# A minibinder for an archaeal hydrogenase maturation protease

The target was an archaeal hydrogenase maturation protease, or possibly one domain of it. Enzymes of this family trim the large subunit of nickel-iron hydrogenases.

Target sequence: MGNINNILKQTIKSGLDARLYHTLRQWVNGYSLLLIYGLGEVLRGDDALGIYIAESLKRKSLPKTLIHSGKTPEELFELVEELYPSHLLIIDAIHSNTLMEGEILFLKEVSEIPTSTFSTHTIPLSQILKLLTEIHPVKTAVIGVTASTSEIGTEISQKVKNSSNILLSTIVEVLESFRGRGRTAGEHPL

The site was a mostly helical stretch at the target's N-terminus. The starting binder, 94 residues long, lay against it mainly through the first two of its three helices.

Starting binder: MREYDLSGLDAEERRAAEVLLSVLRDGIEESEEAGENEDRRESLRRLFKIIIKKLRKTITQLHENLEEPSEEDRIFLNIVESALEEAEEALAAL

A model of the two together, with the target as the first chain:
Amino acid sequence: MGNINNILKQTIKSGLDARLYHTLRQWVNGYSLLLIYGLGEVLRGDDALGIYIAESLKRKSLPKTLIHSGKTPEELFELVEELYPSHLLIIDAIHSNTLMEGEILFLKEVSEIPTSTFSTHTIPLSQILKLLTEIHPVKTAVIGVTASTSEIGTEISQKVKNSSNILLSTIVEVLESFRGRGRTAGEHPL
Amino acid sequence: MREYDLSGLDAEERRAAEVLLSVLRDGIEESEEAGENEDRRESLRRLFKIIIKKLRKTITQLHENLEEPSEEDRIFLNIVESALEEAEEALAAL
């Protein structure tokens, strides 16, 4: 009785992990420079998850990828202008009344980005990204992890941290799958 | 894609089947659209290999843990076995 419920939960998780890997790999395919921006605020509970993932990614040597983090998404205008990335991936917490905490959402279209769901102060992330993509030809997506806490002085909850680690390992695995493409030892152009 | 009848499943079994089948359906539809694009075909091969591995594990776990399966459990097992066959066919076509 309890064994089948655990099997069903693992079956669901496996399907969602496979979808995340495939969707991310397809979205980033053909990139020349990927900018990953971890959006959040340290010591604000689950709102720190974007920074946590970005800091972890900085310790990896990922092909054609630059990693930044911060709490002010307005800095994206300067970064994109300076770096000219082909792809921009934002990682942030999502606050939802309808989704369970620790869900991973891949929003591949700026039009799909809700105006009030992410951690924000003055200007919503969706408005910043709409303006950015009108000015710069950059393929943009947001991956959000649904959050349960943002209390000052708190750390990321264990459930959200587990989902963040799945996302982190998926990003690494996807980008490593592109390492060395277009390069062959002992072959020469004719 | 095959047609799957989920009406005989309990709520948790139906949820699990729906997730698996939606991933399989998306992959099969994308395979039909990939044509000769080798990067898309390679990505789809990776997807189906992951799906197949997970379906085989699920089937093994069900056989090991269901001593006297209910009718709902038998229906779920049949759906997973059929999805495995379809995923294997899809991979072979790539």

Nothing was measured: all structures and effects on binding here are computed predictions. Each round made substitutions in the best design so far, called the current lead, and was compared with it.

## Binder helix 2 beside target His22

Round 1 tried Leu47Gly, removing a leucine that packed against the target's Ala18 and His22. The variant was predicted to lose affinity, and it was set aside. No reliable bound arrangement emerged. Glycine probably both left a hole in the interface and made the helix more flexible.

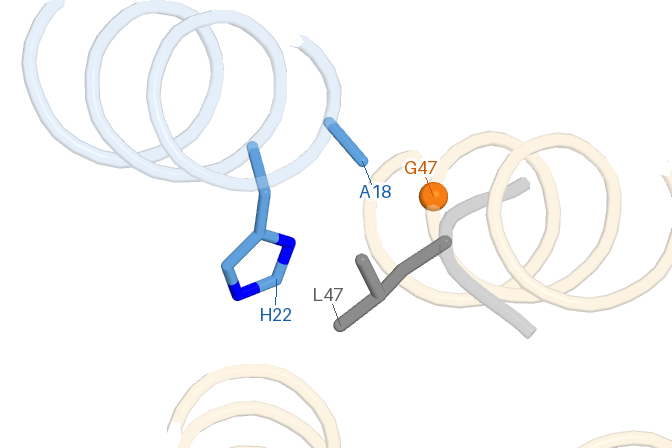
Leu47Gly beside target Ala18 and His22, with the old side chain in gray, the new one in orange and target residues in blue. In every panel, a dashed line is a polar contact in that particular model; some don't hold up in repeat predictions, and the text doesn't count them.

Round 2 tried Ser43Asn, where the serine only grazed the target's His22, Arg25 and Gln26. Next to the current lead, this variant was predicted to bind better, and it took over. Asn43 packed against those same residues and hydrogen-bonded to Arg25 and His22, including the His22 backbone. Binder Asp39 also reached target Asn29. The longer side chain, with an amide that both donates and accepts hydrogen bonds, apparently engaged partners that serine could hardly reach.

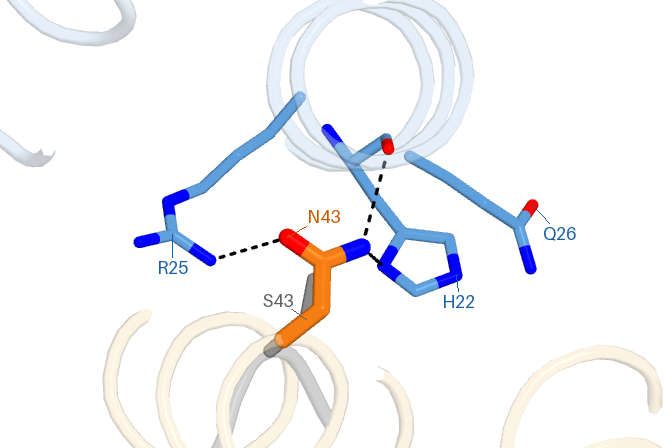
Ser43Asn with target His22, Arg25 and Gln26.

Round 3 tried Asn43Asp, exchanging that hydrogen-bonded amide for a carboxylate of similar shape. The modeled interaction lost strength, so asparagine stayed. Asp43 formed a salt bridge with target Arg25 but gave up the bonds to His22. Binder Asp39 lost its contacts with target Asn29 and Arg181, and binder Ile50 left target Ala18. Charged aspartate cannot donate a hydrogen bond, and the salt bridge seemingly did not make up for that.

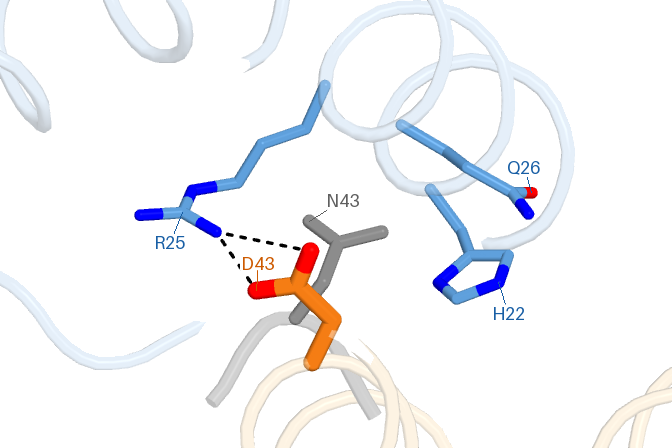
Asn43Asp with target His22, Arg25 and Gln26.

## Around the target's first residues

Round 4 tried Leu62Phe + Asn65Glu, farther along helix 2. Leu62 had packed on target Ile4 and Ile7, while Asn65 had hydrogen-bonded to target Asn3 and touched Ile7. The pair appeared beneficial to predicted binding and was carried forward. Phe62 packed on Ile4, and Glu65 made no lasting contact. Binder Leu66 settled against target Asn3 and Ile4, while binder Thr58 lost its hydrogen bond to target Thr11. Nonpolar repacking may have outweighed the lost polar bonds, but neither substitution was tested alone.

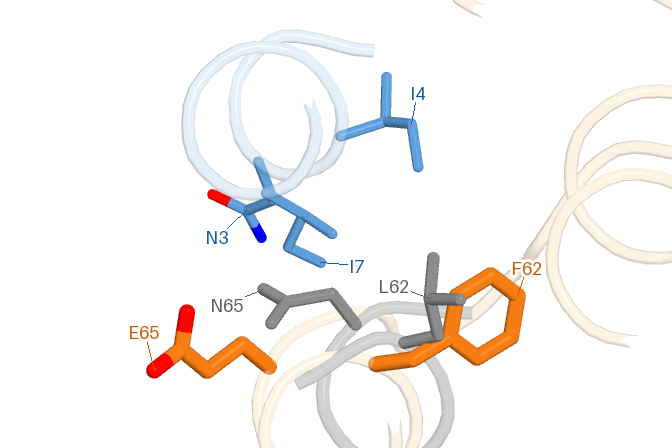
Leu62Phe + Asn65Glu near target Asn3, Ile4 and Ile7.

Round 5 tried Glu12Arg in helix 1, where the glutamate just brushed target Leu8. The modeling suggested that this greatly loosened binding, and the lead was unchanged. The variant had no dependable placement on the target. Reversing the charge near target Lys9 might have been unfavorable, but the slight original contact does not explain so large an effect.

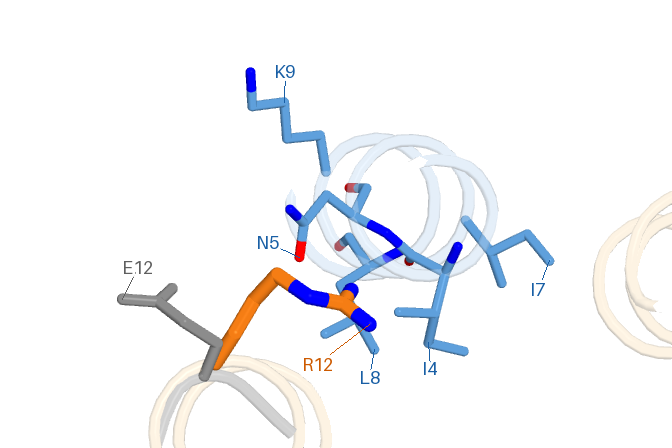
Glu12Arg, laid onto the earlier design's pose, near target Ile4, Asn5, Ile7, Leu8 and Lys9.

Round 6 tried Gln61Ala, shortening a side chain that rested on target Ile7. The variant was expected to keep about the same affinity, and Gln61 was retained. Alanine made only faint contact with Ile7, so the glutamine's packing probably contributed little.

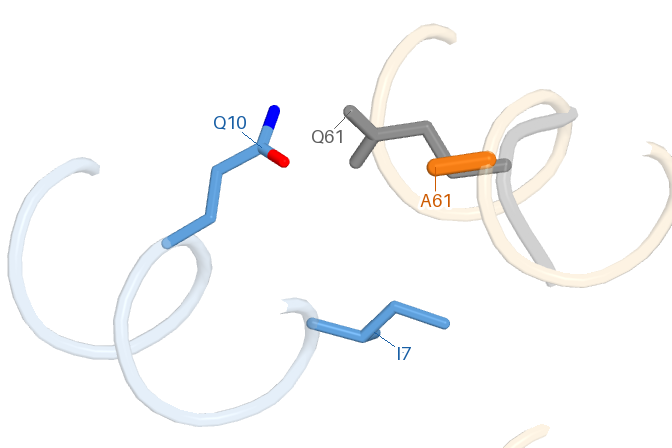
Gln61Ala beside target Ile7 and Gln10.

## The polar patch at target His22, Arg25 and Gln26

Round 7 tried Asn43Ser, putting the original serine in place of the asparagine bonded to target His22 and Arg25. Compared with the current lead, the variant bound far worse in the prediction and was dropped. Ser43 merely packed on Arg25, and a new contact between binder Arg46 and target Ser177 did not compensate. This mirrored round 2 and supported the importance of the amide's hydrogen bonds.

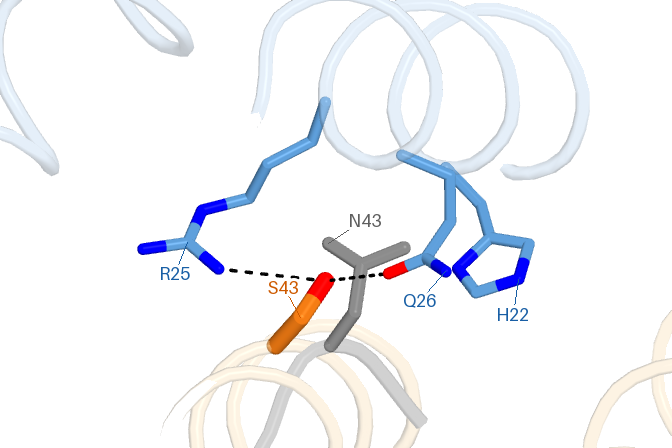
Asn43Ser with target His22, Arg25 and Gln26.

Round 8 tried Glu30His in helix 1, where the glutamate hydrogen-bonded to target His22 and Gln26. The computed interaction lost much of its strength, and Glu30 stayed. The binder adopted a different pose, with His30 bonded to the backbone of target Thr122 and packed on Ile123. Those contacts accompanied a worse design, so they were no sign of a better site. The carboxylate had probably helped hold the original orientation.

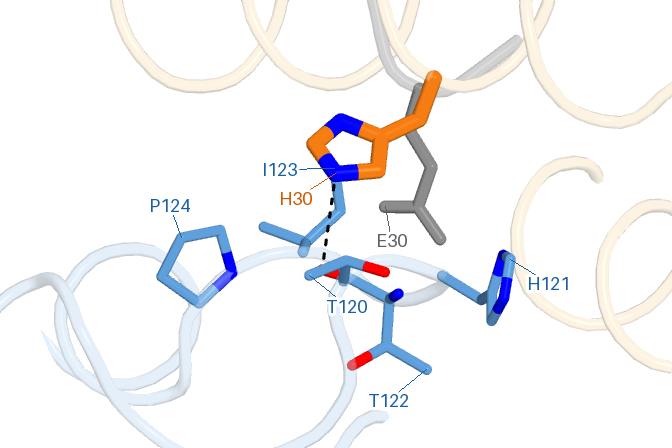
Glu30His, with the old binder laid onto the new pose, beside target residues Thr120 to Pro124.

Round 9 tried Asn43Leu, replacing the amide that bonded to target His22 and Arg25 with a nonpolar group of similar size. It appeared strongly detrimental to predicted binding and was not kept. Leu43 packed on target Arg25 and Gln26 but could form no side-chain hydrogen bonds. Binder Glu30 also lost its bond to Gln26, and binder Leu66 left target Asn3. Filling the space was apparently not enough.

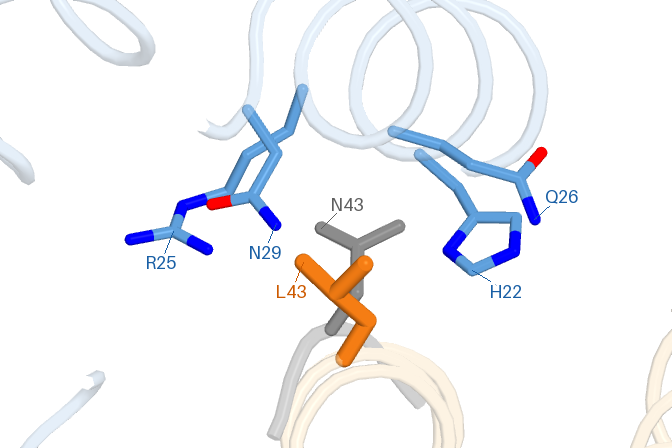
Asn43Leu among target His22, Arg25, Gln26 and Asn29.

## Along the length of binder helix 2

Round 10 tried Gln61Phe, at the glutamine lying against target Ile7. The calculation suggested much looser binding, leaving the lead as it was. No trustworthy complex was obtained. Since alanine had been tolerated here, the likelier problem was accommodating a bulky, rigid ring than losing the glutamine.

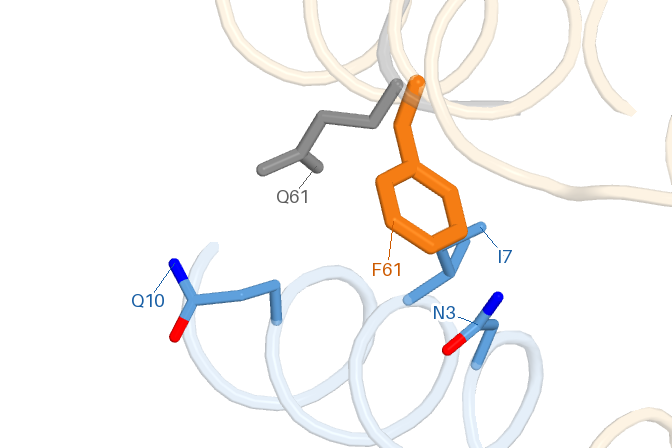
Gln61Phe, laid onto the earlier design's pose, near target Asn3, Ile7 and Gln10.

Round 11 tried Glu42Leu, where the glutamate made only glancing contact with target Arg25. The variant was predicted to lose a great deal of affinity and was discarded. Leu42 found no consistent partner. Binder Asn43 lost its bond to Arg25 and its packing on target Gln26, and binder Arg46 slipped off Arg25, although binder Thr58 regained its bond to target Thr11. The negative charge may have helped position Arg25 in an otherwise positive neighborhood.

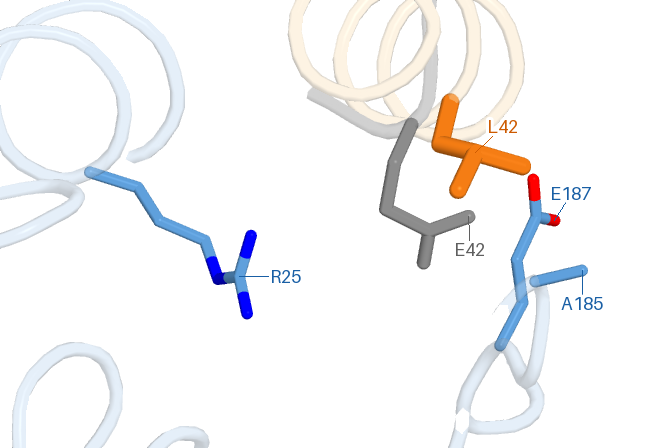
Glu42Leu near target Arg25, Ala185 and Glu187.

Round 12 tried Asn43Met, offering a long, flexible side chain in place of the amide bonded to target His22 and Arg25. Against the current lead, modeled binding was far worse, and asparagine remained. The binder could not be placed with confidence. Like leucine, methionine presumably failed to satisfy the polar groups around it.

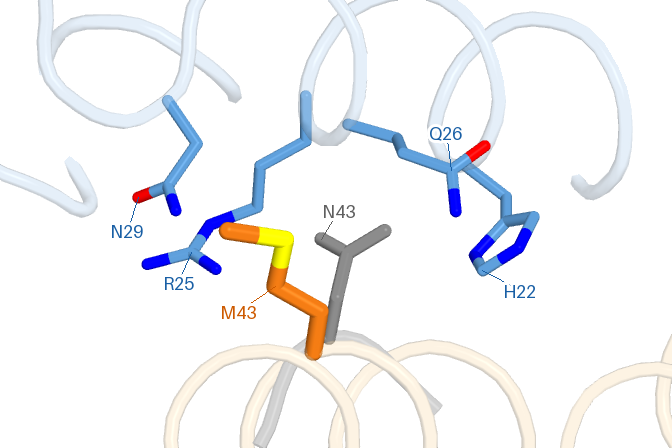
Asn43Met, laid onto the earlier design's pose, near target His22, Arg25, Gln26 and Asn29.

Round 13 tried Ile51Asp, at a residue with no persistent target contact. The predicted interaction weakened sharply, and the substitution was rejected. Asp51 hydrogen-bonded to target His22, and new packing appeared on target Gly15, Ala18 and Tyr21. However, binder Asp26 lost its salt bridge to target Arg19, and binder Glu30 lost its bonds to target His22 and Gln26. Ile51 may have supported the packing between the binder's helices, which a charge would disturb.

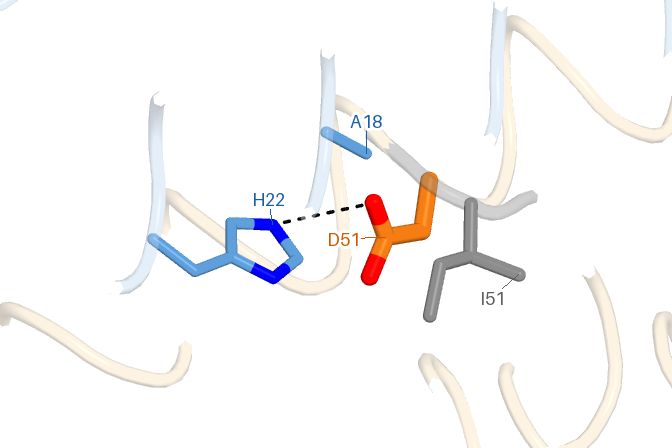
Ile51Asp near target Ala18 and His22.

Round 14 tried Asn43Asp again, now in the lead carrying Phe62 and Glu65, where Asn43 still bonded to target His22 and Arg25. It appeared detrimental to computed binding and was not adopted. Asp43 again traded those bonds for a salt bridge with Arg25. Binder Glu30 gained packing on His22 and binder Thr58 bonded to target Thr11, but binder Ile50 left target Ala18 and Tyr21. The penalty was milder than for serine, leucine or methionine, perhaps because the salt bridge offered partial compensation.

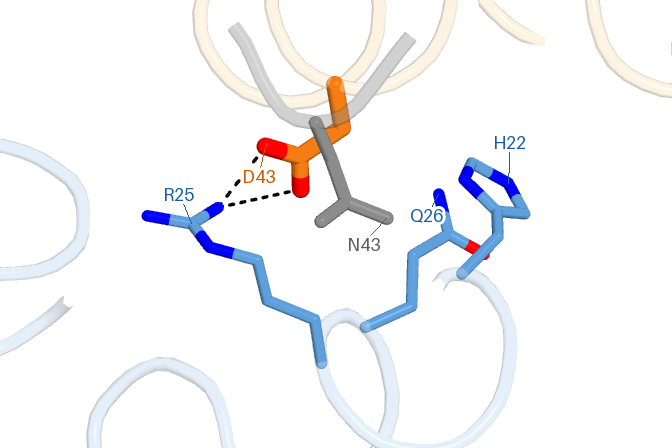
Asn43Asp in the later lead, with target His22, Arg25 and Gln26.

Round 15 tried Asn37Asp + Ile50Phe. Asn37 sat in a loop without steady contact with the target, while Ile50 packed on target Ala18 and Tyr21. The modeled complex suggested that the pair loosened binding, so neither was kept. Asp37 also lacked a partner. Phe50 stayed on Ala18 but touched target Leu190 instead of Tyr21, and binder Asn43 lost its packing on target Gln26. The ring may have fitted less well, though an effect of the added charge could not be excluded.

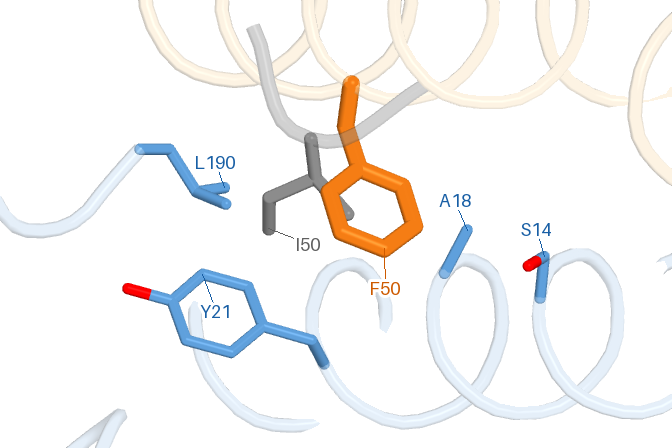
Ile50Phe among target Ser14, Ala18, Tyr21 and Leu190.

## From target Thr11 to the N-terminus

Round 16 tried Thr58Ile, where the threonine was by then only skimming target Ile7 and Thr11. The variant was predicted to gain affinity and became the current lead. Ile58 packed on Thr11, as did binder Leu20, and binder Phe62 reached Ile7, while binder Arg15 left target Ile12. Isoleucine keeps threonine's branched shape but is larger and nonpolar. With the hydroxyl no longer bonded, that exchange probably filled the space better.

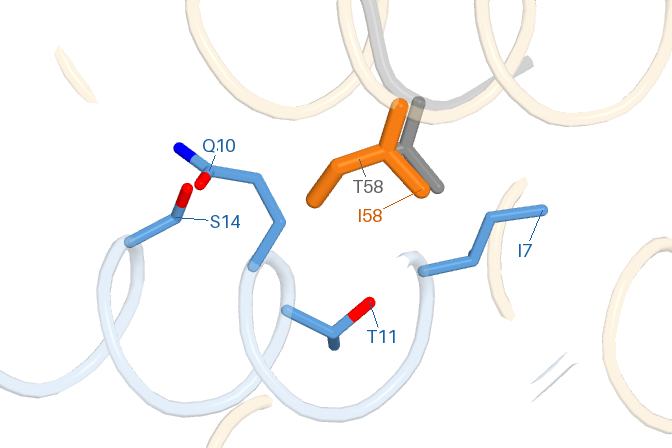
Thr58Ile among target Ile7, Gln10, Thr11 and Ser14.

Round 17 tried Leu66Phe + Asp73Asn. Leu66, in a loop, lay against target Gly2, Asn3, Ile4 and Ile7, and Asp73 in helix 3 touched Ile4. Next to the current lead, the variant was expected to bind about equally well, and it was not taken up. Phe66 kept those contacts except Ile7, Asn73 still touched Ile4, and binder Lys54 came near the like-charged target Lys13. Both positions may have been tolerant, or opposing effects may have canceled.

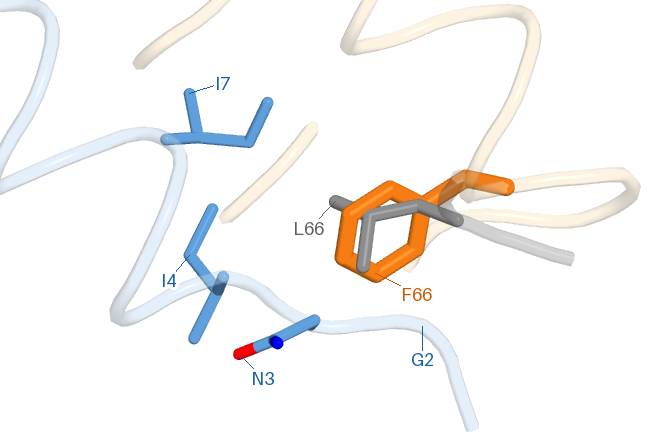
Leu66Phe beside target Gly2, Asn3, Ile4 and Ile7.

## The whole interface

The best design came from round 16 and carried Ser43Asn + Thr58Ile + Leu62Phe + Asn65Glu. It was predicted to bind far better than the starting binder, with a confidently modeled interface.

Final binder: MREYDLSGLDAEERRAAEVLLSVLRDGIEESEEAGENEDRRENLRRLFKIIIKKLRKIITQFHEELEEPSEEDRIFLNIVESALEEAEEALAAL

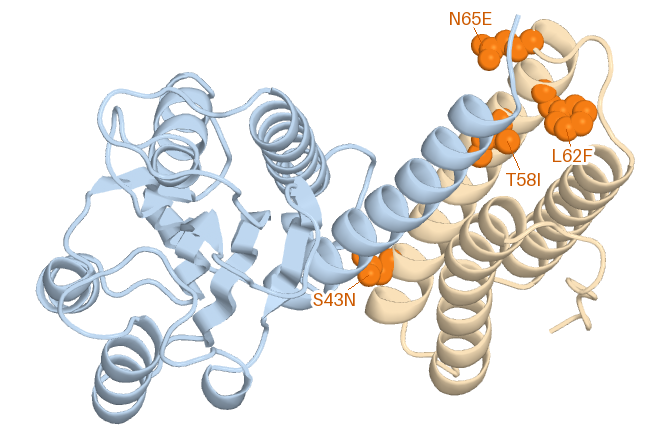
The final complex, with the target in pale blue, the binder in pale orange and side chains that differ from the start as orange spheres.

At the polar end of the site, the predictions favored asparagine at binder position 43, able to hydrogen-bond with both His22 and Arg25 of the target. Shorter, acidic and nonpolar replacements all fared worse. They also favored keeping binder Glu30 against target His22 and binder Glu42 near target Arg25. Binder Asp26 paired with target Arg19, although it was never varied.

Along the rest of the site, the predictions favored well-fitted nonpolar side chains: binder Leu47 and Ile50 over target Ala18, Ile58 on target Thr11, and Phe62, introduced together with Glu65, near target Ile7. Binder Ala16, Val19, Leu20, Val23 and Phe76 added packing that went untested.

The predictions argued against glycine at binder position 47, a bulky ring at 61, arginine at 12 and aspartate at 51. Even residues that scarcely touched the target could matter, and a new salt bridge or hydrogen bond was not favored when it displaced the existing polar network.